Designing a nanobody against a Flavobacteriaceae thioredoxin family protein

Where a helix meets strands and loops on a protein's surface, greasy side chains, charges and backbone groups can lie close together. A binder must cover the nonpolar parts while replacing the hydrogen bonds that polar groups give up with water. Here a nanobody faces that problem on a thioredoxin family protein from Flavobacteriaceae, or possibly one domain of it.

Target sequence: MTPKIIQTEEEYKEVIENNDSVLIYFGTQSCGVSESMEEKVYGLIEEKFPKIKFFYVNINFSPKITATYNAFSEPTVLVYFSGKEYVRKSRHFGLFELENAIERIYNIFY

Starting nanobody: QVQLVESGGGLVQVGGSLRLSCVVSGSVDGFYKMGWYRQAPGKRREMVADIGYRGSTNYAGSVKGRFTISRDNAKKTSYLQMNNVKPEDTGVYYCRLRNLSEYWGQGTQVTVSS

Predicted complex (target, then binder):
Amino acid sequence: MTPKIIQTEEEYKEVIENNDSVLIYFGTQSCGVSESMEEKVYGLIEEKFPKIKFFYVNINFSPKITATYNAFSEPTVLVYFSGKEYVRKSRHFGLFELENAIERIYNIFY
Amino acid sequence: QVQLVESGGGLVQVGGSLRLSCVVSGSVDGFYKMGWYRQAPGKRREMVADIGYRGSTNYAGSVKGRFTISRDNAKKTSYLQMNNVKPEDTGVYYCRLRNLSEYWGQGTQVTVSS
């Protein structure tokens, strides 16, 4: 599955305001890399948190977004509920750690 | 500091209806899920219904189709509409609020008489 890509700050704001819950993955996407953290996070969302919309930001192509949301470390995952950031994981996080953080809020929100 | 106050319990005849309310007092940060649990004498406390902050609902199989949970976030209140009540619905009904913490009301007695 190919995630939707956010390129501008205006798009970013629209995405988090127009969706009840959103995950934004910040990375430097590489073609042909299997079992990447991005693919694992996308799979987690699809399987366990299907109400969360998944979006991607390329750190190299969107430096204004990266700076505005303090997402300089690859990877950075931000999760929003009702337009507010509730989960932030950067660099060295496990998939299980991310799952637990999301699940806590997801089960309250939904 | 957070307190839950249930009301609306009492005696109701089989097949009748009753509406429980739970008002949240105090400051509650962020989102919270509200729910109703019940306990009959000699039994474990069981989930009856819960409702997420955005209105997603879940019901125990034994009450599905008869009970309706709702909430009013502006009033910080949850409601449990109990229709077509049965003797097995008798028990103490507890309001639950969950966020990062867990809060319970003191309970309100519902007694279904034949």

Structures and outcomes alike are computed, with the effect of each edit inferred from a predicted complex and never measured. Residues are numbered sequentially along each chain, without an antibody numbering scheme. Each round edits the parent sequence, the best design so far. At the outset, the nanobody has no reliably predicted position on the target.

Round 1. Changing binder phenylalanine 31 to glutamate, in the CDR1 loop, is predicted to be deleterious. An aromatic ring gives way to a negative charge, but neither version docks convincingly, so no contact explains the loss. The parent sequence stays.

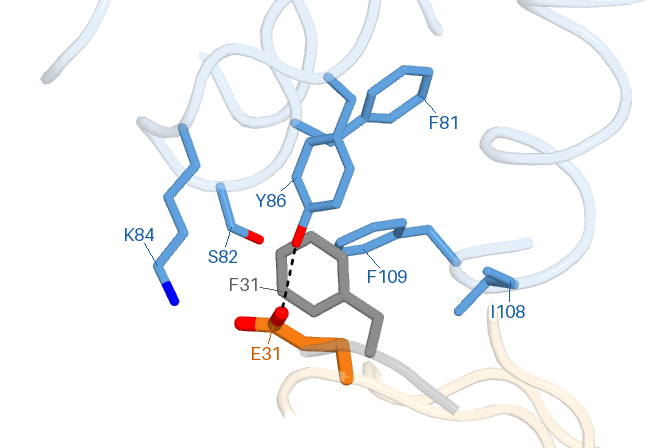
Phenylalanine 31 to glutamate near target Phe81, Tyr86 and Phe109, with the old side chain gray, the new one orange and target residues blue. Each close-up shows one of several predicted models, with close polar atoms joined by dashes; only those that persist from model to model count as bonds in the text.

Round 2. With tyrosine 53 to isoleucine in CDR2, the binder underperforms in silico. The edit removes a ring and a hydroxyl in favor of a branched hydrocarbon. Placement remains too uncertain to say which loss matters, and the edit is dropped.

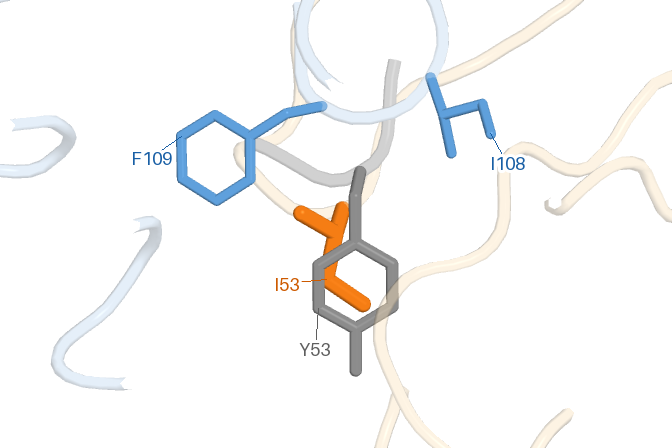
Tyrosine 53 to isoleucine, with target Ile108 and Phe109.

Round 3. Two CDR2 edits, glycine 52 to tyrosine and arginine 54 to histidine, lower the predicted affinity. The binder loop gains bulk and loses a dependable positive charge, without settling on the target. Neither edit can be blamed individually, and both are discarded.

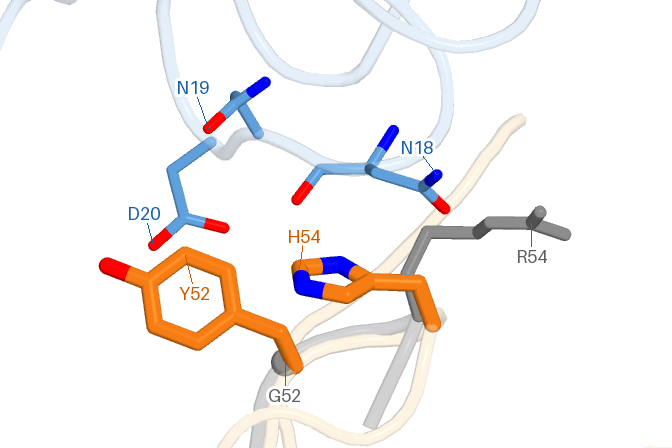
Glycine 52 to tyrosine and arginine 54 to histidine, with the old binder laid onto the new pose near target Asn18, Asn19 and Asp20.

Round 4. The binder next receives glycine 52 to phenylalanine and tyrosine 53 to phenylalanine, and underperforms in silico. Adjacent rings offer more nonpolar surface, yet no trustworthy interface emerges to interpret. The parent sequence is unchanged.

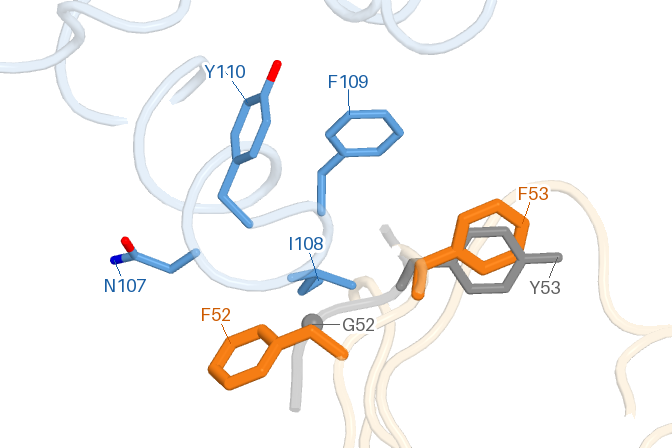
Glycine 52 and tyrosine 53 each to phenylalanine, with target Asn107, Ile108, Phe109 and Tyr110.

Round 5. Predicted affinity is lower with tyrosine 32 to histidine in CDR1 and asparagine 99 to lysine in CDR3. The binder gains a smaller polar ring and a positive charge, but its docking stays unresolved and the cause is unclear. Neither edit is kept.

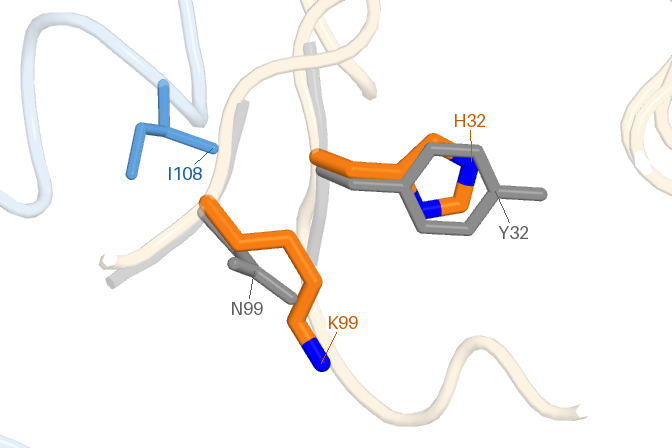
Tyrosine 32 to histidine and asparagine 99 to lysine, with target Ile108.

Round 6. Serine 56 to tyrosine in CDR2, together with leucine 100 to glutamine in CDR3, is predicted to be beneficial. A credible complex now appears. Binder Tyr56 rests against target Lys51 and Tyr110, where a broad ring can cover both the lysine's hydrocarbon stem and another aromatic. Binder Gln100 makes no consistent contact, although the pairing prevents crediting Tyr56 alone. Both edits enter the parent sequence.

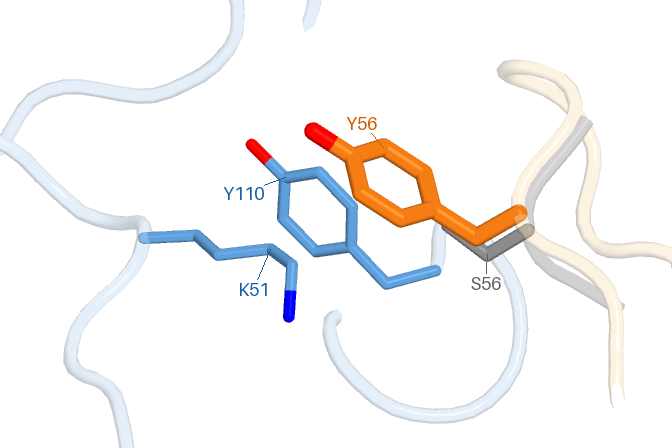
Serine 56 to tyrosine, with target Lys51 and Tyr110.

Round 7. Combining tyrosine 53 to lysine with tyrosine 56 to leucine makes predicted affinity much lower. In the parent sequence, binder Tyr53 lies against target Phe109 and hydrogen-bonds, backbone to backbone, with target Ile108 and Phe109. Binder Tyr56 covers target Lys51 and Tyr110. Without these rings the defined pose disappears, suggesting that at least one helps hold CDR2 in place. Both edits are rejected.

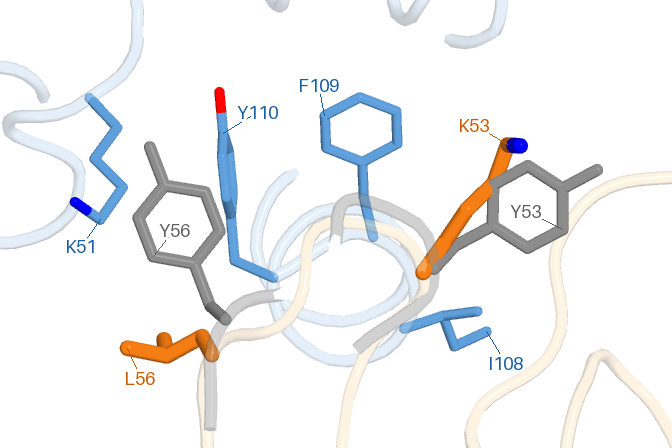
Tyrosine 53 to lysine and tyrosine 56 to leucine, with target Lys51, Ile108, Phe109 and Tyr110.

Round 8. The CDR1 pair phenylalanine 31 to histidine and lysine 33 to arginine underperforms in silico. Binder Phe31 nestles among target Phe81, Ser82, Tyr86, Ile105 and Phe109, while binder Lys33 donates a hydrogen bond to the backbone of target Asn107. After the edits, docking becomes unreliable. Histidine may be too polar for that patch, or arginine's wider tip may fit poorly. The parent sequence stands.

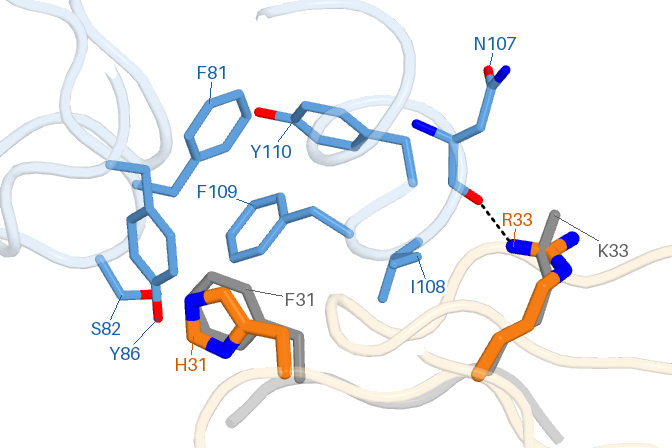
Phenylalanine 31 to histidine and lysine 33 to arginine, with target residues including Phe81, Tyr86, Asn107 and Phe109.

Round 9. Phenylalanine 31 to leucine plus tyrosine 56 to arginine is predicted to be strongly deleterious. The binder loses the rings that meet the patch around target Tyr86 and the target's Lys51 and Tyr110, and can no longer be placed with confidence. Leucine is greasy but not flat, and arginine could repel target Lys51. Either might account for the result, and neither is retained.

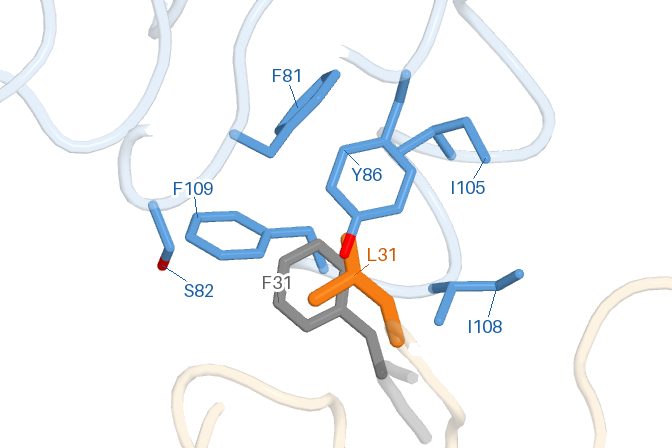
Phenylalanine 31 to leucine, with target Phe81, Tyr86, Ile105 and Phe109 among the residues drawn.

Round 10. With tyrosine 32 to glycine and arginine 54 to phenylalanine, the design outperforms the parent sequence in silico. Binder position 32 only grazes target Ile108, before and after. Binder Phe54 gives up the arginine's salt bridge to target Asp20 but keeps its backbone hydrogen bond to target Phe109, and lies against target Asp20, Ser82, Phe109 and Tyr110. This broader packing may outweigh an ion pair weakened by water. Meanwhile, binder Phe31 leaves target Phe81 and Ser82 and reaches Ile108. Both edits carry forward, their separate contributions unresolved.

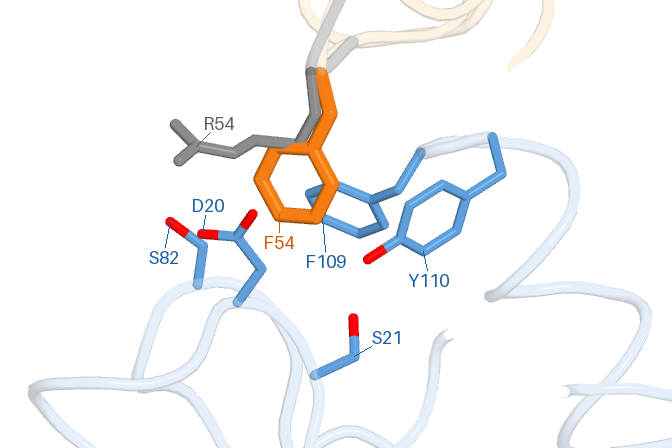
Arginine 54 to phenylalanine, with target Asp20, Ser21, Ser82, Phe109 and Tyr110.

Round 11. Predicted affinity is far lower after asparagine 99 to tyrosine and serine 101 to aspartate in CDR3. Binder Asn99 only brushes target Ile108, and binder Ser101 has no lasting contact, yet the edited design loses its defined pose. The contacts do not explain this, though a change in loop shape might. Both edits are dropped.

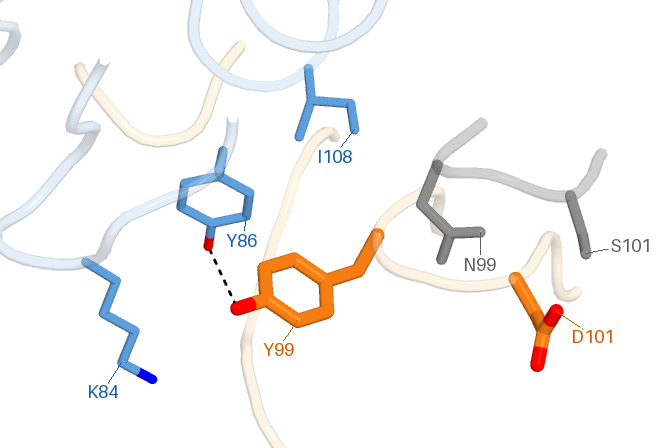
Asparagine 99 to tyrosine and serine 101 to aspartate, with target Lys84, Tyr86 and Ile108.

Round 12. Glycine 52 to serine in CDR2 and arginine 98 to leucine in CDR3 together raise the predicted affinity. Both old residues merely skim the target. Binder Ser52 now hydrogen-bonds to the backbone of target Phe109 and fits against Phe109 and Tyr110, while binder Leu98 meets target Ile108, hydrocarbon against hydrocarbon. Binder Tyr56 gains a hydrogen bond to target Lys51. In exchange, binder Phe31 loses target Ile108 and Phe109, and binder Tyr53 loses its backbone bond to Phe109. Either edit could drive the gain, and both join the parent sequence.

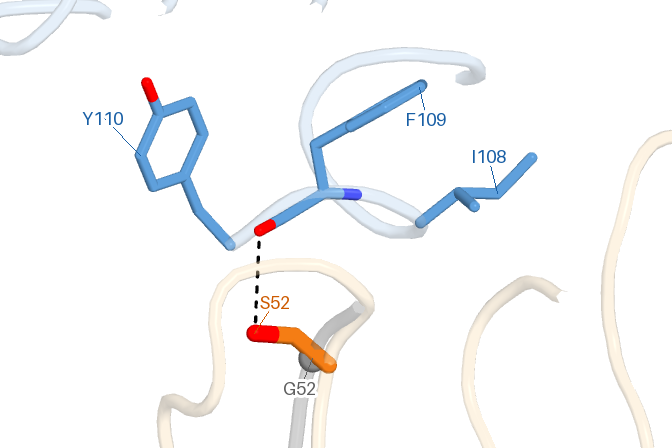
Glycine 52 to serine, with target Ile108, Phe109 and Tyr110.

Round 13. On its own, glycine 30 to threonine in CDR1 is predicted to be beneficial. The glycine has no persistent contact, whereas binder Thr30 hydrogen-bonds to Tyr86 on a target strand. That bond is a likely reason for the gain, and threonine may also stiffen the loop. The edit is kept.

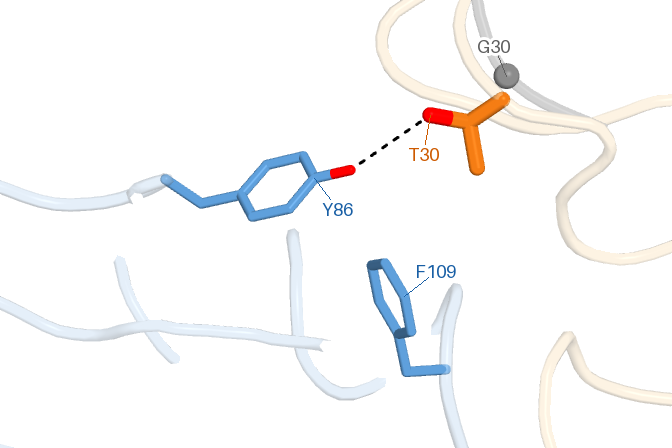
Glycine 30 to threonine, with target Tyr86 and Phe109.

Round 14. The design with tyrosine 56 to phenylalanine and leucine 98 to phenylalanine underperforms by a wide margin in silico. Binder Phe56 still covers target Lys51 and Tyr110 but has no hydroxyl to bond with the lysine. Binder Phe98, though larger than leucine, only grazes target Asn107 and Ile108. Binder Lys33 and Ser52 lose their hydrogen bonds to the target backbone, at Asn107 and Phe109 respectively. New contacts from binder Thr30 and Lys33 apparently do not compensate, so the parent sequence remains.

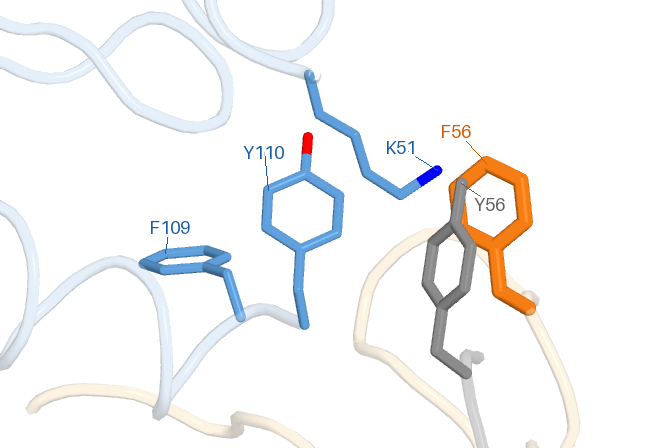
Tyrosine 56 to phenylalanine, with target Lys51, Phe109 and Tyr110.

Round 15. Reverting phenylalanine 54 to arginine is predicted to be severely deleterious. The binder's ring spans target Asp20, Ser82, Phe109 and Tyr110, and without it no dependable pose remains. This single edit shows that the current parent sequence relies on Phe54 in the model, probably for its packing, even though earlier designs could dock with arginine. Phe54 stays.

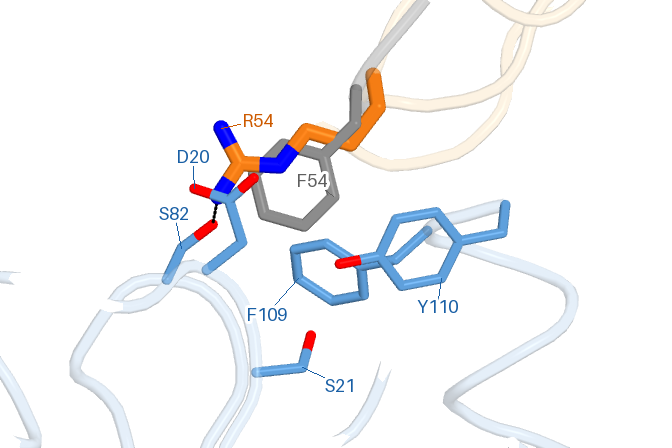
Phenylalanine 54 to arginine, with target Asp20, Ser21, Ser82, Phe109 and Tyr110.

Round 16. Tyrosine 53 to phenylalanine with leucine 98 to phenylalanine gives much lower predicted affinity. Binder Phe53 still contacts target Ser82 and Phe109, but the tyrosine's hydrogen bond to Ser82 is gone, and its backbone bond shifts from target Ile108 to Phe109. Binder Phe98 again fails to seat against target Ile108, and binder Lys33 and Ser52 lose the same bonds as in round 14. That repetition points toward the shared edit, although it is never tested alone. Neither edit is kept.

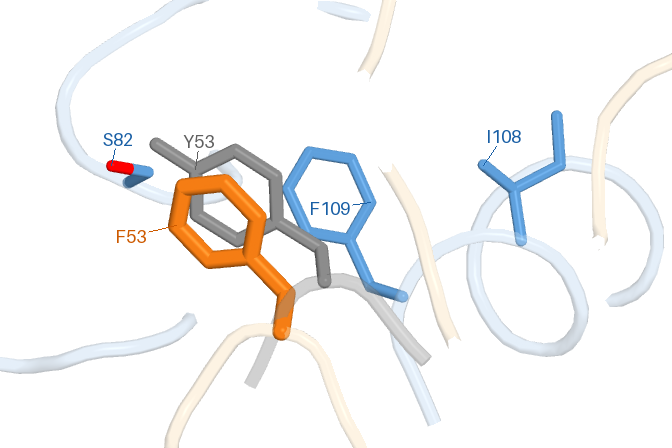
Tyrosine 53 to phenylalanine, with target Ser82, Ile108 and Phe109.

The best design is the one from round 13, which far outperforms the starting nanobody in silico and has a confidently predicted interface. It carries Thr30, Gly32, Ser52, Phe54, Tyr56, Leu98 and Gln100 as its new residues.

Final nanobody: QVQLVESGGGLVQVGGSLRLSCVVSGSVDTFGKMGWYRQAPGKRREMVADISYFGYTNYAGSVKGRFTISRDNAKKTSYLQMNNVKPEDTGVYYCRLLNQSEYWGQGTQVTVSS

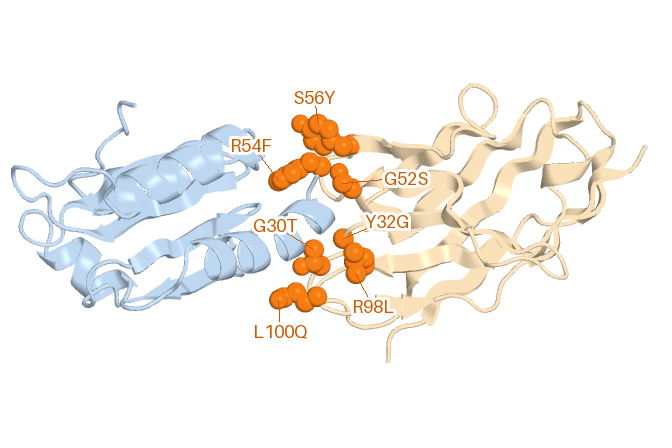
The whole final complex, with the target pale blue, the binder pale orange and side chains that differ from the start as orange spheres.

The predictions favor a binder that wraps the helix end at target Ile108 and Phe109 and the adjoining Tyr110, covering their side chains while hydrogen-bonding to the exposed backbone. CDR2 carries much of this interface. It favors a small hydroxyl-bearing residue at binder position 52, phenylalanine at 54, and tyrosines at 53 and 56, which combine packing with hydrogen bonds to target Ser82 and Lys51.

Around that core, binder Thr30 bonds to target Tyr86, and binder Lys33 to the backbone of target Asn107. Binder Lys33 and Leu98 both lean on target Ile108. Binder Gln100, initially without a steady partner, now hydrogen-bonds to target Arg104 and touches Ile105. Of all these choices, only Thr30 and Phe54 are supported by single edits in a well-defined complex.

The predictions argue most clearly against arginine at binder position 54, despite the nearby target Asp20. With less certainty, because the edits come in pairs, they disfavor a bulky ring at 52 or 98, replacing either CDR2 tyrosine, and altering Asn99. They also favor keeping Phe31, although its contacts fade as the design develops.